# A nanobody against an HPr family phosphocarrier protein

The binder covers a surface made mostly of β-strands, with a loop and some helical residues at its margins, on an HPr family phosphocarrier protein from Eubacteriales. Nothing here is measured in a lab: the structures and the effect of each mutation are computed predictions.

Target sequence: MLARQYNLAGNERNTPPPISALIQAANLFGCDIYIKAEQKKINVKSYDELQRGIQPQKKFLIFYFDGSDEKEADVKFRRLLGI

Starting nanobody: EVQLVESGGGVVQPGGSLRLSCAASGFTFRNTLMYWYRQAAGIERELIASIFSNDPGHYVKSVKGRFTISRDNSENTMYLQMNSLRAEDTGLYYCAKPRQVGGKVYSPDDDENGYWGQGTLVTVSS

Predicted complex (target, then binder):
Amino acid sequence: MLARQYNLAGNERNTPPPISALIQAANLFGCDIYIKAEQKKINVKSYDELQRGIQPQKKFLIFYFDGSDEKEADVKFRRLLGI
Amino acid sequence: EVQLVESGGGVVQPGGSLRLSCAASGFTFRNTLMYWYRQAAGIERELIASIFSNDPGHYVKSVKGRFTISRDNSENTMYLQMNSLRAEDTGLYYCAKPRQVGGKVYSPDDDENGYWGQGTLVTVSS
């Protein structure tokens, strides 16, 4: 399991990528991919969970990757988030 | 200066309980993703639980339902309550935090660029 804190404040990007981009990236991998939001975790492979859970004004994103290809997913998401 | 100091490790029998503490200083604790890792002999450190702010913790399957991560932001302290301990839980337990360099945030398992405590030993033996 990998856990990543991404600080969005001070980047040229002050917003997360579009939901469609997150889902496309997540579906390349077999591992479980979650964002921690408020009191619950959001499955990044689920459009409904992302749409309900993503807050547009967040300064931090917390990602979890859990599975055999978790390291490859981590690399992909670092590029997607511009970090 | 960042400091992380673990305590509460010891020797217990299977089925027993321990509570680990991580005293933190030198950074804004409330806004930091905090981690518990463990290391058994001959194995790489593994992340077992993490917690952000006042959110519920996130756990690996092997400890979910037995371990509870929590934090007290007023005391800059993170906890790990370990119940129903098994021999396979034996190892060194580390608290850790990410390191921020410029605009980038490095996780503890990212080329050892995070901040780590010295570890507290947990031995589960009959």

Numbering is sequential along each chain, and CDR1 to CDR3 are the nanobody's binding loops. All mutations are in the binder and are made on the running best, initially the starting nanobody.

## Design 1

Problem: In CDR1, Y35 rests against target A3 and hydrogen-bonds to its backbone. What does Y35R do?

Solution: It is predicted to diminish binding. No reliable pose emerges, but a flexible, charged arginine may be a poor substitute for a ring lying against alanine.

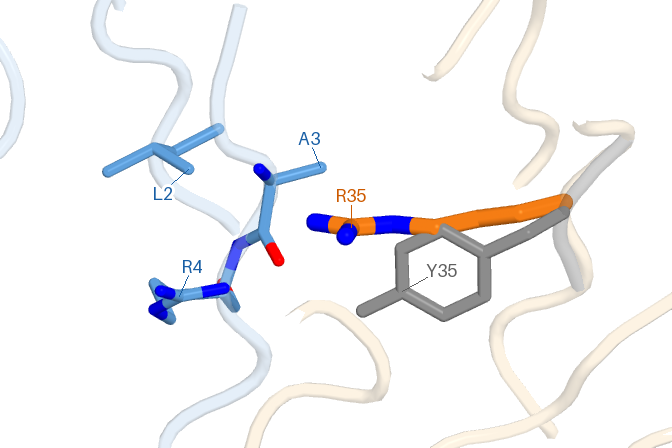
Y35R overlaid on the earlier pose, with the old side chain gray, the new one orange and target L2, A3 and R4 blue. Here and below, any dashes link polar atoms that lie close in one sampled model; some don't hold up in repeat predictions, and the text doesn't count them.

## Design 2

Problem: H58 in CDR2 touches target M1, K41 and Y64, while Q100 in CDR3 hydrogen-bonds to target N7. How do H58L and Q100T fare together?

Solution: Predicted binding is about unchanged, and the running best stays. L58 meets target Y34, K36 and Y64, while T100 has no lasting contact. Binder N31 and L33 lose their backbone bonds to target Q5, so new packing may offset losses elsewhere.

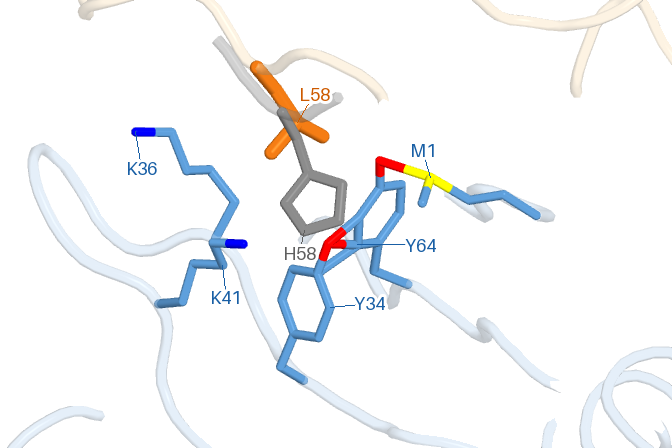
H58L among target M1, Y34, K36, K41 and Y64.

## Design 3

Problem: G57 in CDR2 makes no consistent contact, and its neighbour H58 touches target M1, K41 and Y64. What follows from G57W with H58I?

Solution: The result is a predicted loss, with no dependable pose. Tryptophan could crowd the loop or restrict a backbone that needs glycine, though this pair cannot separate the mutations.

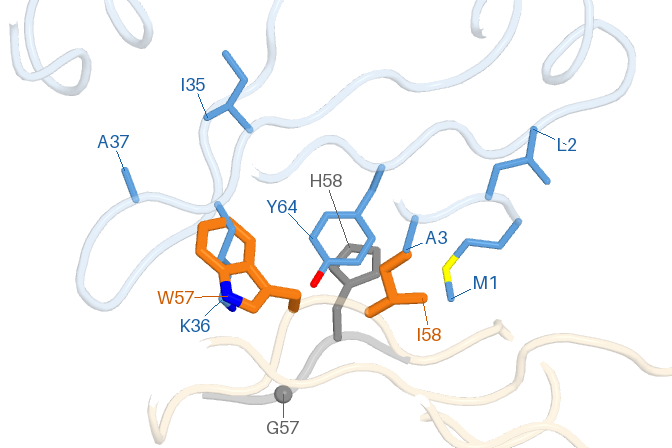
G57W and H58I overlaid on the earlier pose near target M1, K36 and Y64.

## Design 4

Problem: What if G57W comes with H58Y, keeping a ring where histidine meets target M1, K41 and Y64?

Solution: Binding is again predicted to diminish, and the pose is uncertain. Suspicion falls on the shared G57W, although it is not tested alone.

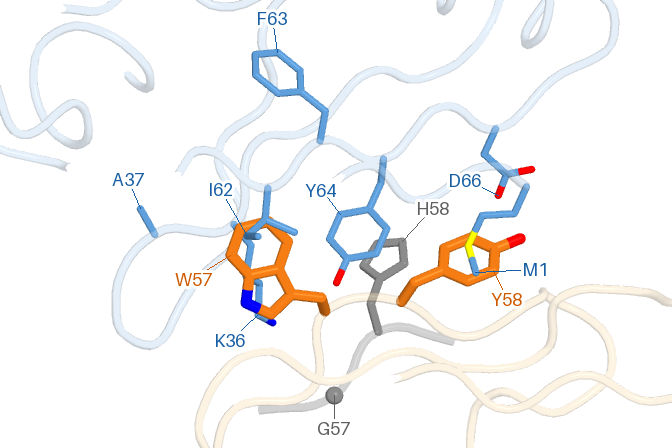
G57W and H58Y overlaid on the earlier pose near target K36, I62 and Y64.

## Design 5

Problem: Binder Y35 contacts target A3, and D110 in CDR3 forms a salt bridge with target R78. What comes of Y35V plus D110Y?

Solution: A predicted loss follows, without a trustworthy pose. Valine lacks tyrosine's reach and hydroxyl, and D110Y removes a negative charge, so either could be responsible.

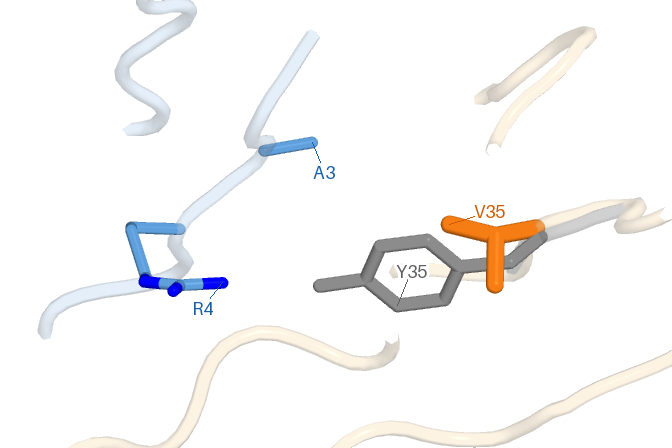
Y35V overlaid on the earlier pose beside target A3 and R4.

## Design 6

Problem: Binder H58 lies against target M1, K41 and Y64, and K104 in CDR3 against target I83. How does H58W with K104M compare?

Solution: The pair is predicted to diminish binding. The new contacts are uncertain; tryptophan may be too bulky, or the lost lysine may matter.

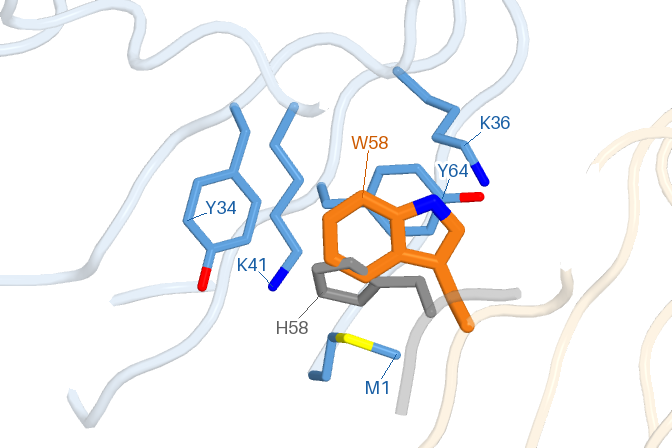
H58W among target M1, Y34, K36, K41 and Y64.

## Design 7

Problem: S107 in CDR3 hydrogen-bonds to target R4 and the A3 backbone. What happens when S107Q accompanies H58I, beside target M1, K41 and Y64?

Solution: Predicted binding holds about level, and neither mutation is kept. I58 touches target M1, K36 and Y64, while Q107 leans on R4 without serine's hydrogen bonds. Isoleucine seems tolerable, which further implicates G57W in design 3.

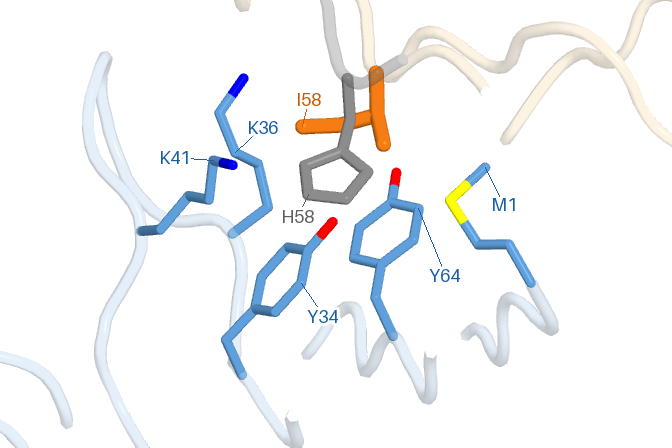
H58I with target M1, K36 and Y64.

## Design 8

Problem: S50 in CDR2 hydrogen-bonds to target Y64. What is the effect of S50M?

Solution: It brings a predicted loss and no reliable pose. Methionine removes the bonding hydroxyl and probably needs more room than the site offers.

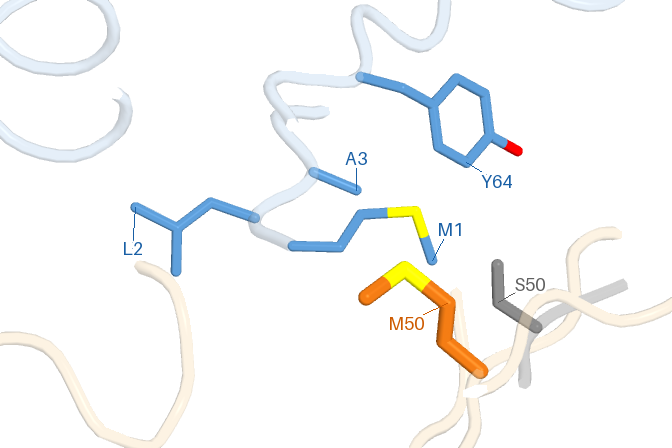
S50M near target M1, L2, A3 and Y64.

## Design 9

Problem: L33 in CDR1 nestles against target A3, Q5 and I62, with a backbone hydrogen bond to Q5. How does L33P fare?

Solution: Binding is predicted to diminish, with the pose unresolved. Proline lacks both a backbone NH and leucine's reach, so bonding and packing could both suffer.

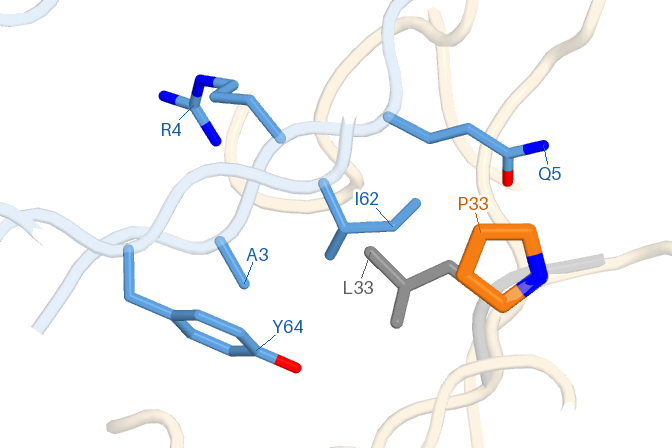
L33P overlaid on the earlier pose near target A3, Q5 and I62.

## Design 10

Problem: In CDR2, P56 touches target Q39 and has a backbone hydrogen bond to K36, while Y59 grazes target M1. What do P56N and Y59W do?

Solution: They give a large predicted gain, and this design becomes the running best. N56 hydrogen-bonds to target K36 and Q39, binder G57 gains a backbone bond to K36, and binder N31 reaches target F60. W59 still only grazes M1. Asparagine's amide plausibly suits this polar patch, but the pair alone cannot assign credit.

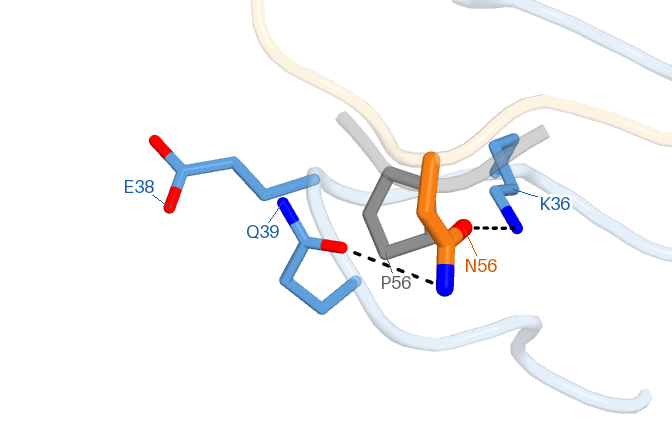
P56N beside target K36, E38 and Q39.

## Design 11

Problem: N31 in CDR1 now touches target F60 and has a backbone hydrogen bond to Q5. What does N31L change?

Solution: It is predicted to boost binding and joins the running best. L31 keeps both contacts, so the likely benefit is a nonpolar side chain better matched to the phenylalanine ring.

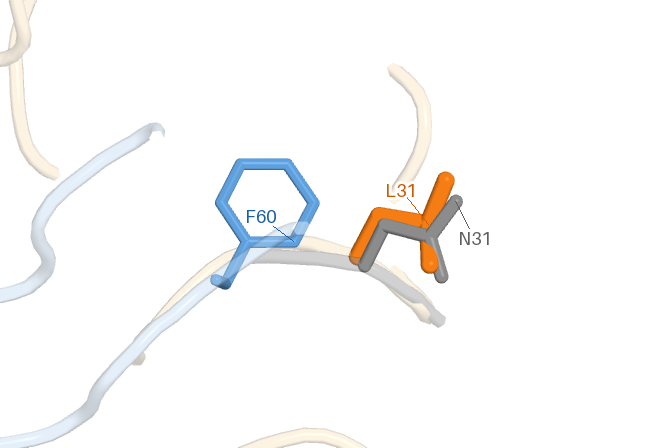
N31L beside target F60.

## Design 12

Problem: Binder W59 only brushes target M1. What happens when W59Y restores tyrosine?

Solution: The predicted loss is large, so W59 stays. Y59 also just brushes M1, leaving the result unexplained by direct contact. Elsewhere, binder L31 loses target F60 and binder F52 loses target Q5, suggesting that tryptophan helps position the loops.

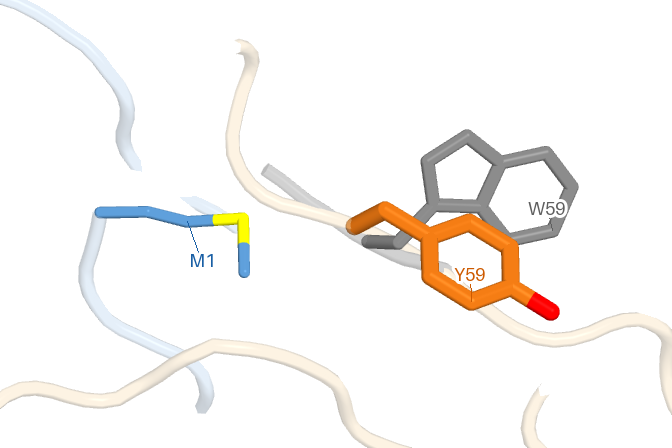
W59Y beside target M1.

## Design 13

Problem: Binder L33 contacts target A3, R4, Q5 and I62, and D109 in CDR3 forms a salt bridge with R4. What results from L33Y with D109N?

Solution: Binding is predicted to diminish sharply, and no dependable pose remains. Tyrosine may overfill leucine's space, while asparagine gives up the charge pairing; their shares are unknown.

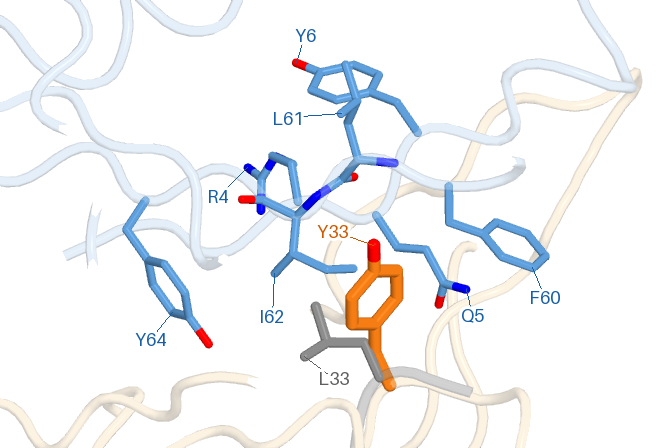
L33Y overlaid on the earlier pose near target R4, Q5 and I62.

## Design 14

Problem: In CDR3, Q100 now only skims target N7, and G103 skims N7 and G10. How do Q100E and G103L fare?

Solution: A predicted gain makes this the running best. L103 forms a backbone hydrogen bond to target N7 and covers helical A9 and G10, while E100 has no lasting contact. Binder L47 gains target A3, though binder L31 loses F60. Leucine may suit these small helix residues, but Q100E could contribute indirectly.

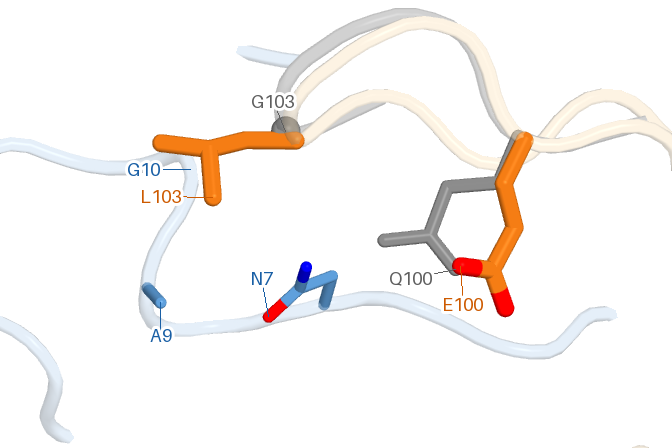
Q100E and G103L near target N7, A9 and G10.

## Design 15

Problem: Binder S107 sits against target R4 and hydrogen-bonds to it. What does S107T do?

Solution: One added methyl group brings a large predicted loss and an uncertain pose. Since the longer glutamine is tolerated in design 7, branching near the backbone may be the trouble, although the surrounding sequences differ.

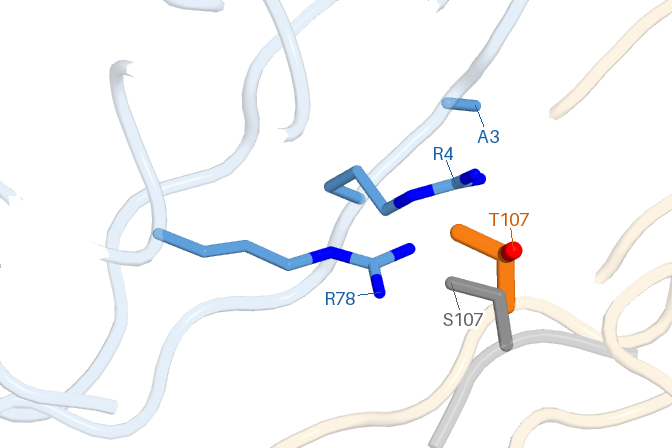
S107T overlaid on the earlier pose near target A3, R4 and R78.

## Design 16

Problem: T32 in CDR1 grazes target Q5, and F52 in CDR2 presses against Q5, F60 and I62. What follows from T32W with F52H?

Solution: Together they are predicted to diminish binding greatly, leaving no reliable pose. Histidine may be too polar for this largely hydrophobic patch, or tryptophan may distort CDR1.

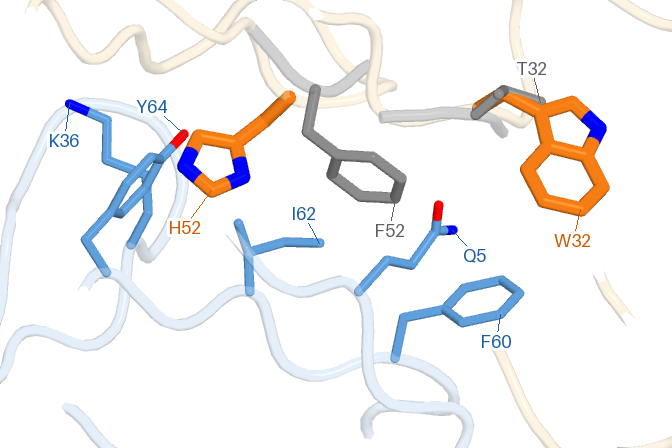
T32W and F52H overlaid on the earlier pose near target Q5, F60 and I62.

## Design 17

Problem: Binder Y35 still rests on target A3 and bonds to its backbone. How does Y35E compare?

Solution: The outcome is a predicted loss. E35 scarcely reaches A3, and binder L33 loses target R4. With arginine also unfavorable, the missing ring and hydroxyl probably matter more than the sign of the charge.

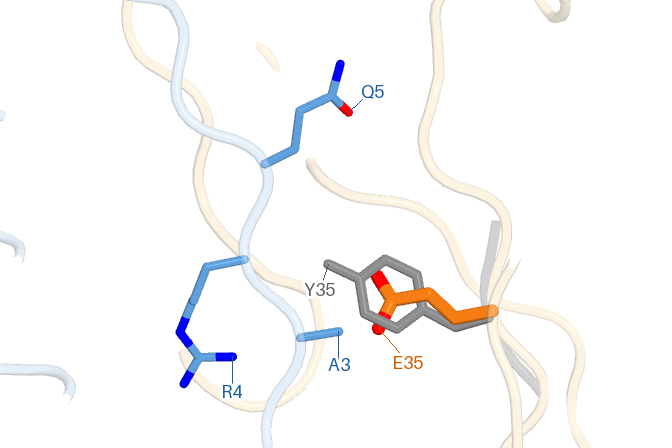
Y35E near target A3, R4 and Q5.

## What the target wants

Design 14 is the overall best, carrying N31L, P56N, Y59W, Q100E and G103L. It shows a large predicted gain over the start, with moderate confidence in its modelled interface.

Final sequence: EVQLVESGGGVVQPGGSLRLSCAASGFTFRLTLMYWYRQAAGIERELIASIFSNDNGHWVKSVKGRFTISRDNSENTMYLQMNSLRAEDTGLYYCAKPREVGLKVYSPDDDENGYWGQGTLVTVSS

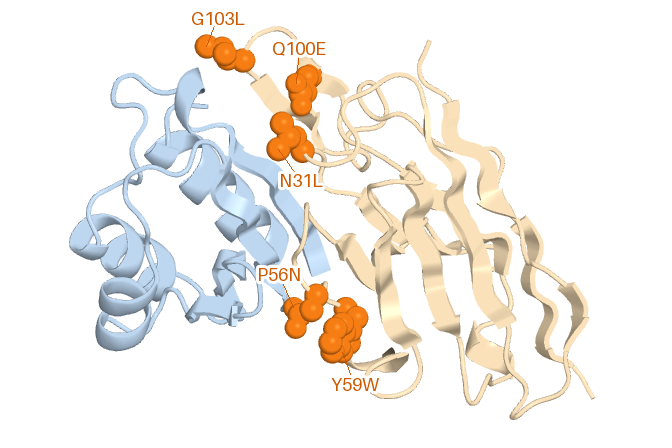
The final complex, with the target pale blue, the binder pale orange and side chains that differ from the start as orange spheres.

Along the target's first strand, the predictions favor leucine at binder position 33 and tyrosine at 35, with a small hydroxyl at 107 and an acid at 109 facing target R4. Across the sheet, they favor keeping binder S50 by target Y64 and aromatic F52 on target F60 and I62. Binder position 58 appears to accept histidine, leucine or isoleucine.

Leucine at 31 and tryptophan at 59 each have support from a single mutation, despite tryptophan's slight contact. A polar 56 facing target K36 and Q39, and a nonpolar 103 over target A9 and G10, are favored only as members of pairs.

The predictions argue against proline at 33, replacing Y35, methionine at 50 and threonine at 107. Less certainly, because the evidence comes from paired mutations, they disfavor large aromatic residues at 32, 33, 57 and 58.